# Substitutions in a minibinder against L-fucose mutarotase

The target is L-fucose mutarotase from *Escherichia coli*.

Target sequence: MLKTISPLISPELLKVLAEMGHGDEIIFSDAHFPAHSMGPQVIRADGLLVSDLLQAIIPLFELDSYAPPLVMMAAVEGDTLDPEVERRYRNALSLQAPCPDIIRINRFAFYERAQKAFAIVITGERAKYGNILLKKGVTP

Starting binder: RLSRRRRLAILDEILRFLREMGTASEQELRAMERFFAGEGRLTPRFLEWFFDEYGFTPAQRRAVRRA

Computed backbone of the complex, before any changes:
């Protein structure tokens, strides 16, 4: 365990966060997401919620300012989004600074982004459409 | 790994079956067109997940793999 670093951040996740450069992307996925089928390295965070991980990492992780740094899936036709999911994620990300807008993209556009991600963290989050992509900025 | 010609052949087969099945919306079909024709990676593992997600029969899966 390290001082200042949340115990929710595994050594594997901490290594990945440190290795990521400007513009690299990381996904915190719900438990439904096909993380192992996307290609990038997968970090398992079984039993953890996405919002708890977001809250834990945001003090260490600069969000990009050149492109929208927060991306989630749009619901497929005939389905609806639970607004509580986005609210929880925004609240977790707001602890250090105001949370940037979350951009919603279609499911397959999200899969294309996921295949190019630096890493995917699959969590125990059960919410539908509970996947969020973060783009790393320049650390001041 | 897949050539553009091979990717488009795979896409044509997938769209044909999905239209026959009638289960995917036009919006979803357009998103698939962009993914399969674009830079998305069509690995065996991804395709098997896709087939499961959309309920492709074994015969349909074989037809796509042969495209």
């Amino acid at each position: 365990m390290l001082k200042t670093i949340s115990p929710l951040i595994s050594p594997e996740l901490l290594k990945v966060l440190a290795e990521m450069g400007h513009g690299d992307e990381i996904i915190f996925s719900d438990a439904h997401f096909p993380a192992h089928s996307m290609g990038p390295q997968v970090i398992r965070a079984d039993g953890l919620l996405v919002s708890d991980l977001l809250q834990a990492i945001i003090p260490l992780f600069e969000l990009d300012s050149y492109a929208p740094p927060l991306v989630m899936m749009a619901a497929v036709e005939g389905d609806t989004l639970d607004p509580e999911v986005e609210r929880r994620y925004r609240n977790a990300l707001s602890l250090q600074a105001p949370c940037p807008d979350i951009i919603r993209i279609n499911r397959f556009a999200f899969y294309e982004r996921a295949q190019k991600a630096f890493a995917i963290v699959i969590t125990g989050e059960r919410a539908k459409y509970g996947n969020i992509l973060l783009k790393k900025g320049v650390t001041p | 790994r897949l050539s553009r010609r091979r990717r488009l052949a795979i896409l044509d087969e997938i769209l044909r079956f999905l239209r026959e099945m009638g289960t995917a919306s036009e919006q979803e079909l357009r998103a698939m067109e962009r993914f399969f024709a674009g830079e998305g990676r069509l690995t065996p593992r991804f395709l098997e997940w896709f087939f499961d997600e959309y309920g492709f029969t074994p015969a349909q899966r074989r037809a796509v793999r042969r495209a």

All structures and outcomes here come from model predictions rather than experiments.

## Y to M at position 54

In the starting binder, our first reference, Y54 rests against target F108. Substituting M is predicted to be harmful. The mutant has no reliable pose, but the loss suggests that a ring suits F108 better than a flexible chain does.

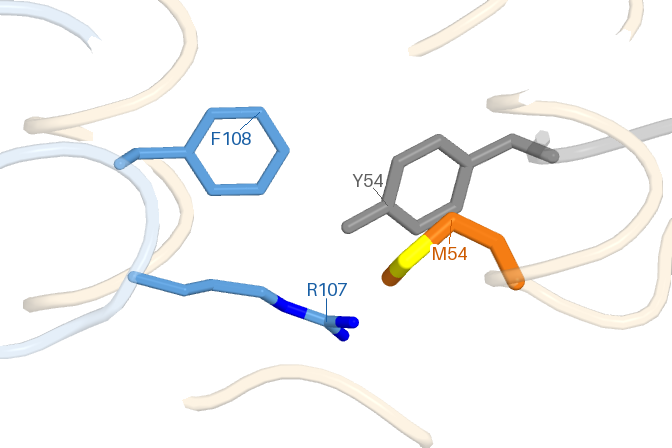
Y to M at position 54, with the old side chain gray, the new one orange, and target R107 and F108 blue. Each close-up shows one of several predicted models, with close polar atoms joined by dashes; some don't hold up in repeat predictions, and the text doesn't count them.

## F to L at position 35, R to S at 41, R to Q at 45, W to Y at 49

Binder F35 touches target F108, Y111, E112 and Q115, and W49 touches target P34 and Y111. Binder R41 and R45 hydrogen-bond to target Q115 and H36, respectively. Replacing all four is expected to reduce affinity sharply. No dependable pose emerges; shrinking so many contact residues probably strips away support.

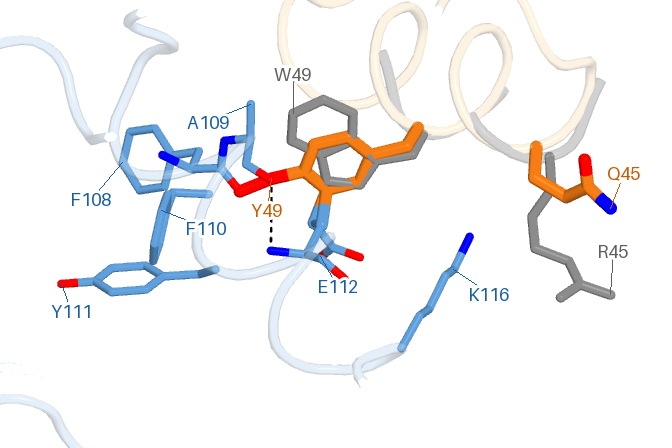
W to Y at position 49 and R to Q at 45 near target F108, Y111 and E112, with the old binder overlaid on the new pose.

## Q to Y at position 27

Binder Q27 only grazes target E77. A tyrosine here is predicted to be harmless but no improvement, so it is not kept. The mutant's placement is uncertain, leaving the ring's contacts unknown.

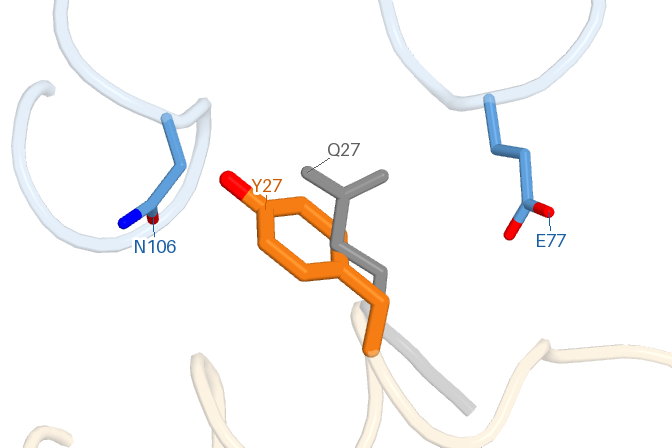
Q to Y at position 27, with target E77 and N106.

## F to L at position 50

F50, in the binder's third helix, lies against target F108. With L, expected affinity is about unchanged, and the reference stands. Leucine still reaches F108. Binder Y54 loses that contact, while E39 gains a salt bridge to target K116 and F46 meets target Y111, shifts that may offset one another.

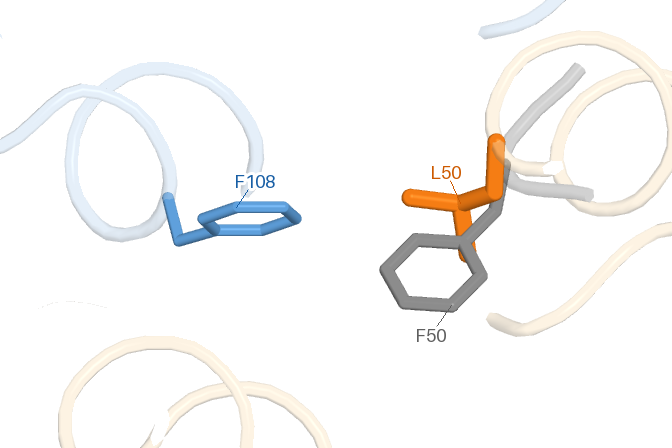
F to L at position 50, with target F108.

## A to Q at position 31

A31, in the binder's second helix, lightly touches target N106 and F108. The Q substitution is expected to reduce affinity. Without a trustworthy pose, contacts cannot explain why.

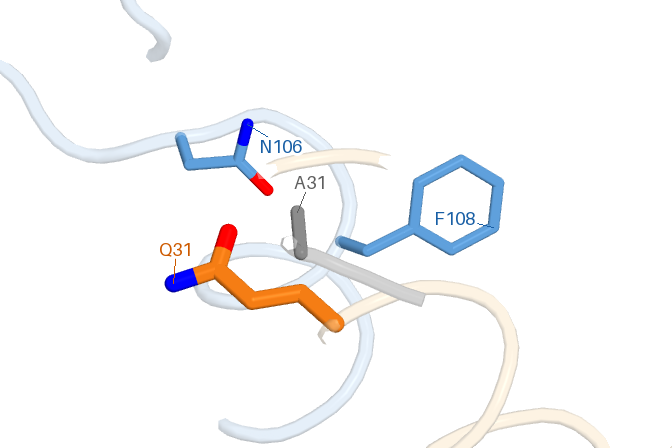
A to Q at position 31, with target N106 and F108.

## R to N at position 41

Binder loop residue R41 lies against target Q115, with hydrogen bonds involving both backbones. The prediction for N is harmful. Its contacts are unresolved, but asparagine may be too short to reproduce arginine's hold.

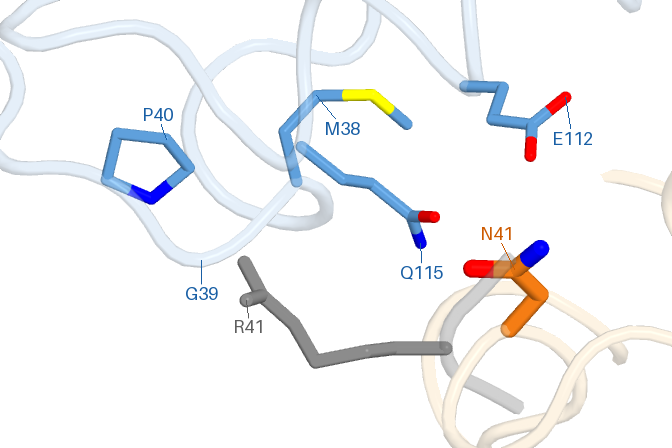
R to N at position 41, with target M38, E112 and Q115.

## R to V at position 34, E to Q at 39, R to N at 41, W to F at 49

Binder R34 brushes target N106, and E39 brushes target E112 and K116. R41 holds target Q115, while W49 covers target P34 and Y111. Together the substitutions are expected to reduce affinity. The pose is uncertain, though N41, already unfavorable alone, plausibly contributes.

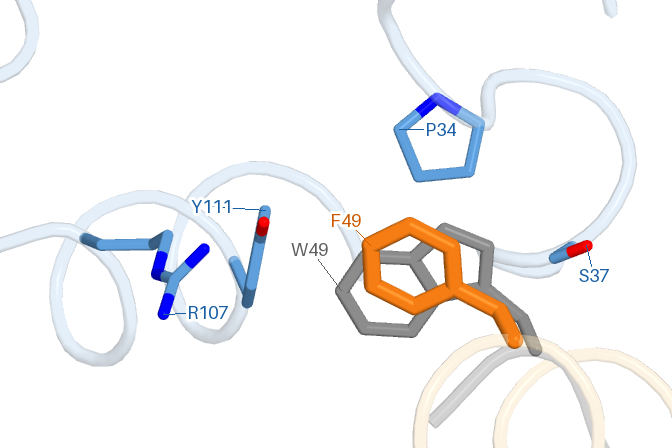
W to F at position 49, with target P34, S37, R107 and Y111.

## R to T at position 34

Binder R34 makes only glancing contact with target N106. Threonine is predicted to be harmful. No clear pose explains this, although its β-branched side chain may destabilize the second helix.

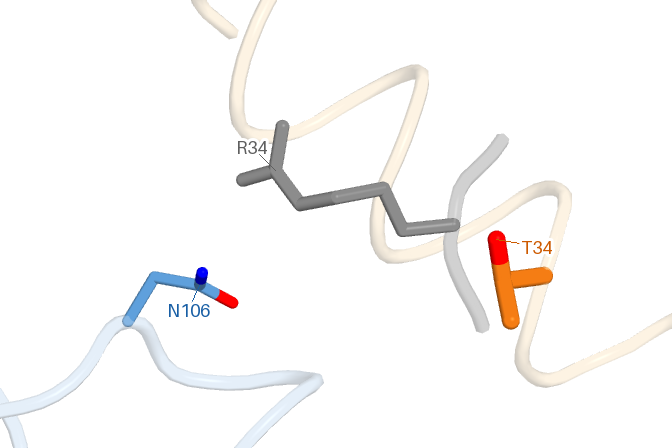
R to T at position 34, with target N106.

## A to D at position 31, M to I at 32, D to N at 52, Y to F at 54

Binder A31 skims target N106 and F108, M32 and Y54 both press on F108, and D52 has no lasting target contact. This combination is predicted to be very helpful and becomes the reference.

D31 now sits against target N106, I32 and F54 keep the contacts with F108, and N52 stays free. Binder R41 gains a salt bridge to target E112 but approaches the like-charged K116, and binder S25 loses its packing against target E77. A better nonpolar fit around F108 and closer contact with N106 may explain the gain, but no single substitution can take credit.

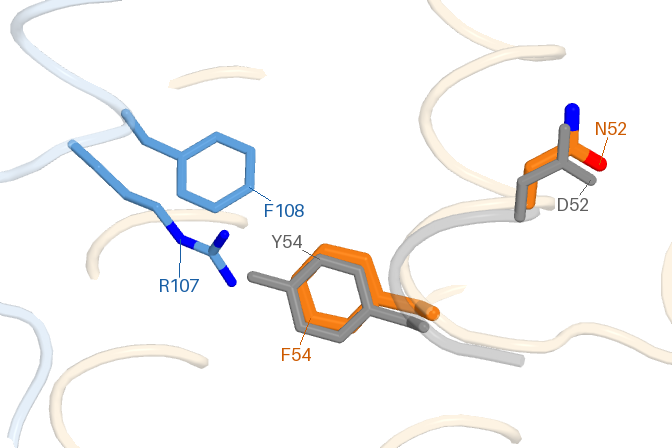
Y to F at position 54 and D to N at 52, with target R107 and F108.

## I to F at position 32, R to S at 45, F to W at 50 and 54

Binder I32, F50 and F54 surround target F108, while R45 hydrogen-bonds to the backbone of target H36. A large reduction in affinity is expected for this mutant. It cannot be placed reliably; three larger rings may overcrowd F108, and losing the arginine may add to the cost.

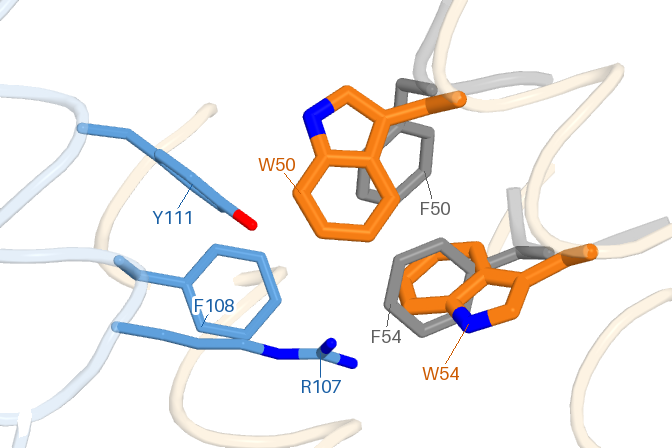
F to W at positions 50 and 54, with target R107, F108 and Y111.

## Q to R at position 27, I to M at 32, G to H at 40, F to I at 50

Binder Q27 and G40 graze target E77 and Q115, respectively, while I32 and F50 contact target F108. The set is predicted to be very harmful. No convincing pose results. Losing a flexible loop glycine or disturbing the nonpolar cluster could be responsible.

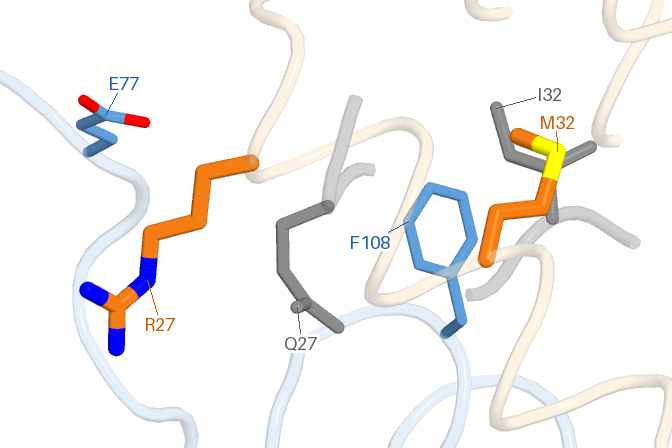
I to M at position 32 and Q to R at 27, with target E77 and F108.

## E to A at position 13

E13, in the binder's first helix, makes no regular contact with the target. Alanine is predicted to be harmless and is not carried forward. It also stays off the interface, which probably explains the indifference.

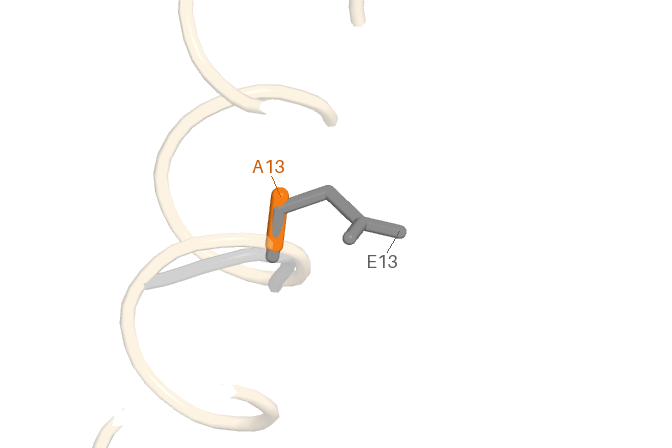
E to A at position 13, with no target residue close enough to show.

## E to N at position 39

In the reference, binder loop residue E39 has no stable target partner. Substituting N is expected to enhance affinity greatly, and this mutant becomes the reference.

N39 lightly touches target E112 and K116. Binder R41 settles against target Q115, giving up both its salt bridge to E112 and its unfavorable closeness to K116. The shorter, neutral side chain may help mainly by letting the loop sit better.

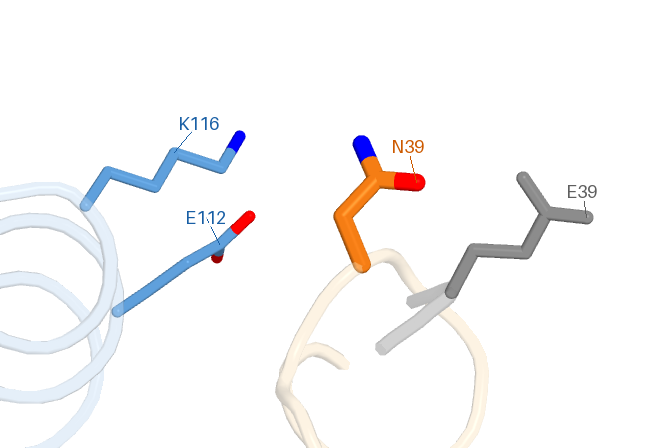
E to N at position 39 near target E112 and K116, with the old binder overlaid on the new pose.

## S to N at position 25

S25, in a binder loop, hydrogen-bonds to target E77. Asparagine is predicted to be harmful here. It keeps that bond, so the contacts do not explain the loss.

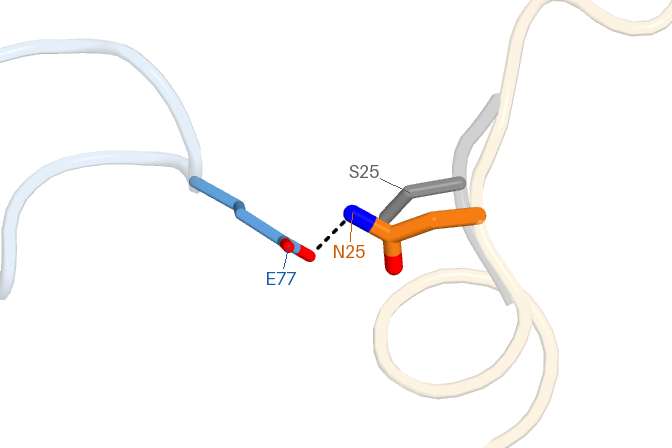
S to N at position 25, with target E77.

## I to V at position 14

Binder I14 lies in the first helix, without persistent target contact. Valine is expected to enhance affinity and joins the reference. It gains no contact, so any benefit is probably indirect, perhaps through how the binder's helices fit together.

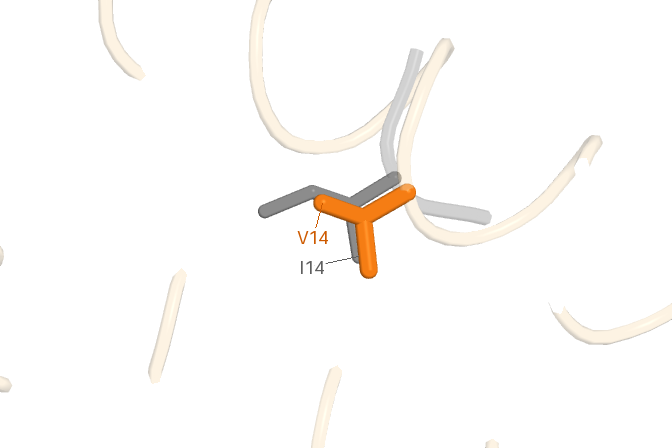
I to V at position 14, with no target residue close enough to show.

## F to D at position 54

Binder F54 leans on target F108. The D substitution is predicted to be severely harmful. The pose is unreliable, but a short, charged group probably suits this nonpolar spot poorly. Like the methionine result, this points to a preference for a ring.

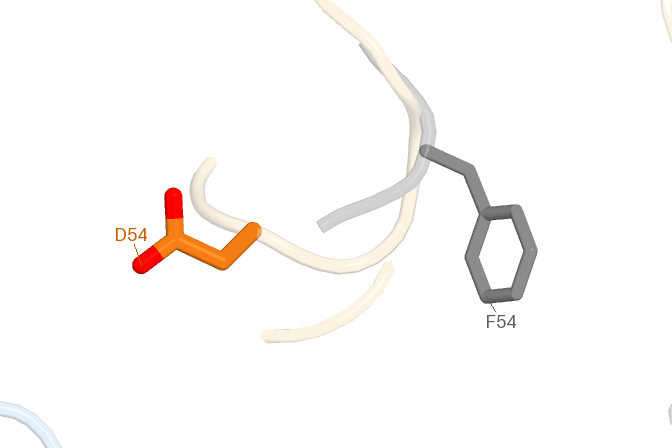
F to D at position 54, with the old binder overlaid on the new pose and no target residue close enough to show.

## D to E at position 31

Binder D31 contacts target N106. With E, predicted affinity hardly moves, so D stays. Glutamate reaches both N106 and target F108. Since similarly sized glutamine is unfavorable in the starting binder, charge may matter more than length, though the backgrounds differ.

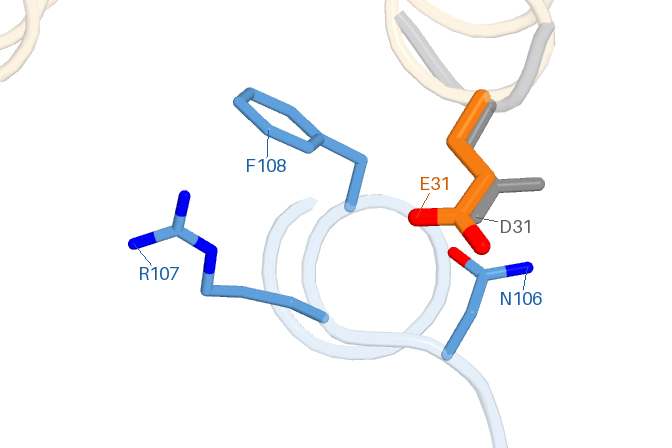
D to E at position 31, with target N106, R107 and F108.

## I to L at position 10, L to R at 29, D to E at 31, W to F at 49

Binder I10 and L29 lack consistent target contacts, D31 meets target N106, and W49 spans target P34, S37 and Y111. These substitutions are expected to reduce affinity steeply, and no firm pose emerges. E31 is tolerated alone, so the smaller ring at 49 or a disturbed binder fold is the likelier cause.

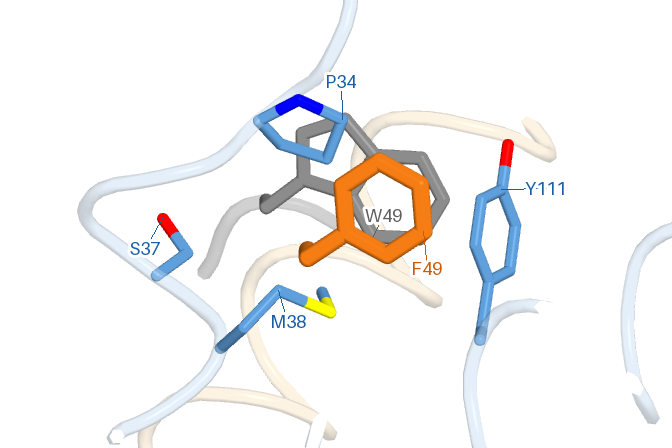
W to F at position 49, with target P34, S37, M38 and Y111.

## N to Y at position 39

Binder N39 just reaches target E112 and K116. Tyrosine is predicted to be harmful, and N remains. Y39 lies against E112, and binder R41 gains a hydrogen bond to the backbone of target M38. Added contacts need not help: the bulky ring may push the loop out of its preferred position.

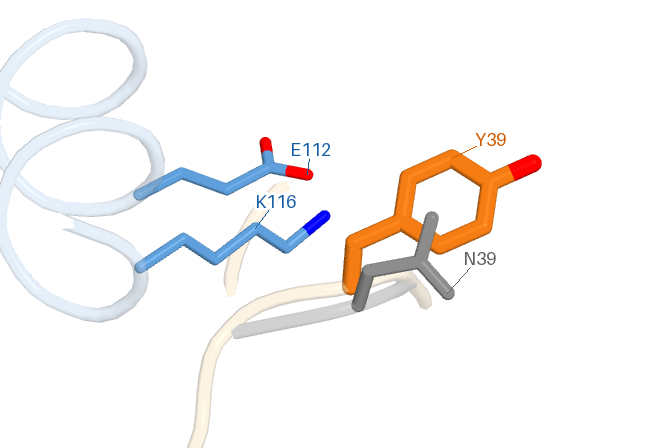
N to Y at position 39, with target E112 and K116.

## The final design and what the target favors

The best design carries I to V at position 14, A to D at 31, M to I at 32, E to N at 39, D to N at 52 and Y to F at 54. Together these are expected to enhance affinity greatly over the start.

Final binder: RLSRRRRLAILDEVLRFLREMGTASEQELRDIERFFAGNGRLTPRFLEWFFNEFGFTPAQRRAVRRA

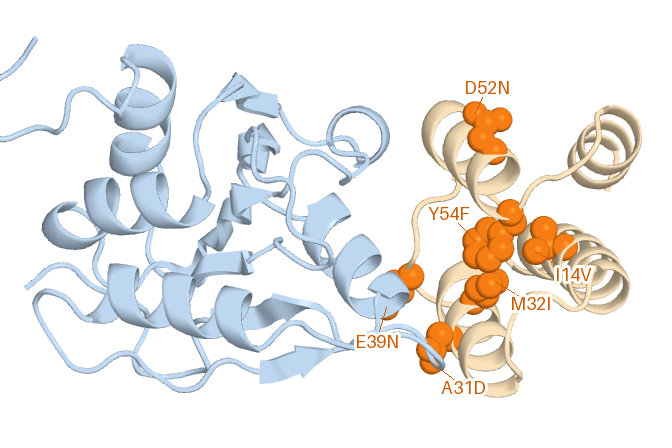
The final complex, with the target pale blue, the binder pale orange and the substituted side chains as orange spheres.

The predictions favor a nonpolar cluster around target F108, formed by binder I32, F35, F50 and F54, with leucine tolerated at 50 in the starting binder. F35 also reaches target Y111, E112 and Q115. Binder F46 and W49 extend the aromatic surface over target M38, P34, S37 and Y111.

Polar residues border this cluster. Acidic E28 and E53 of the binder pair with target R107, small S25 bonds to target E77, an acid at 31 meets target N106, and long R41 holds target Q115. The predictions also prefer a compact, neutral asparagine at binder position 39 and valine at 14.

They disfavor methionine or aspartate at binder position 54, asparagine at 25 or 41, glutamine at 31, threonine at 34 and tyrosine at 39. Enlarging several rings around target F108 or shrinking binder W49 also looks risky, though that evidence comes only from combined substitutions.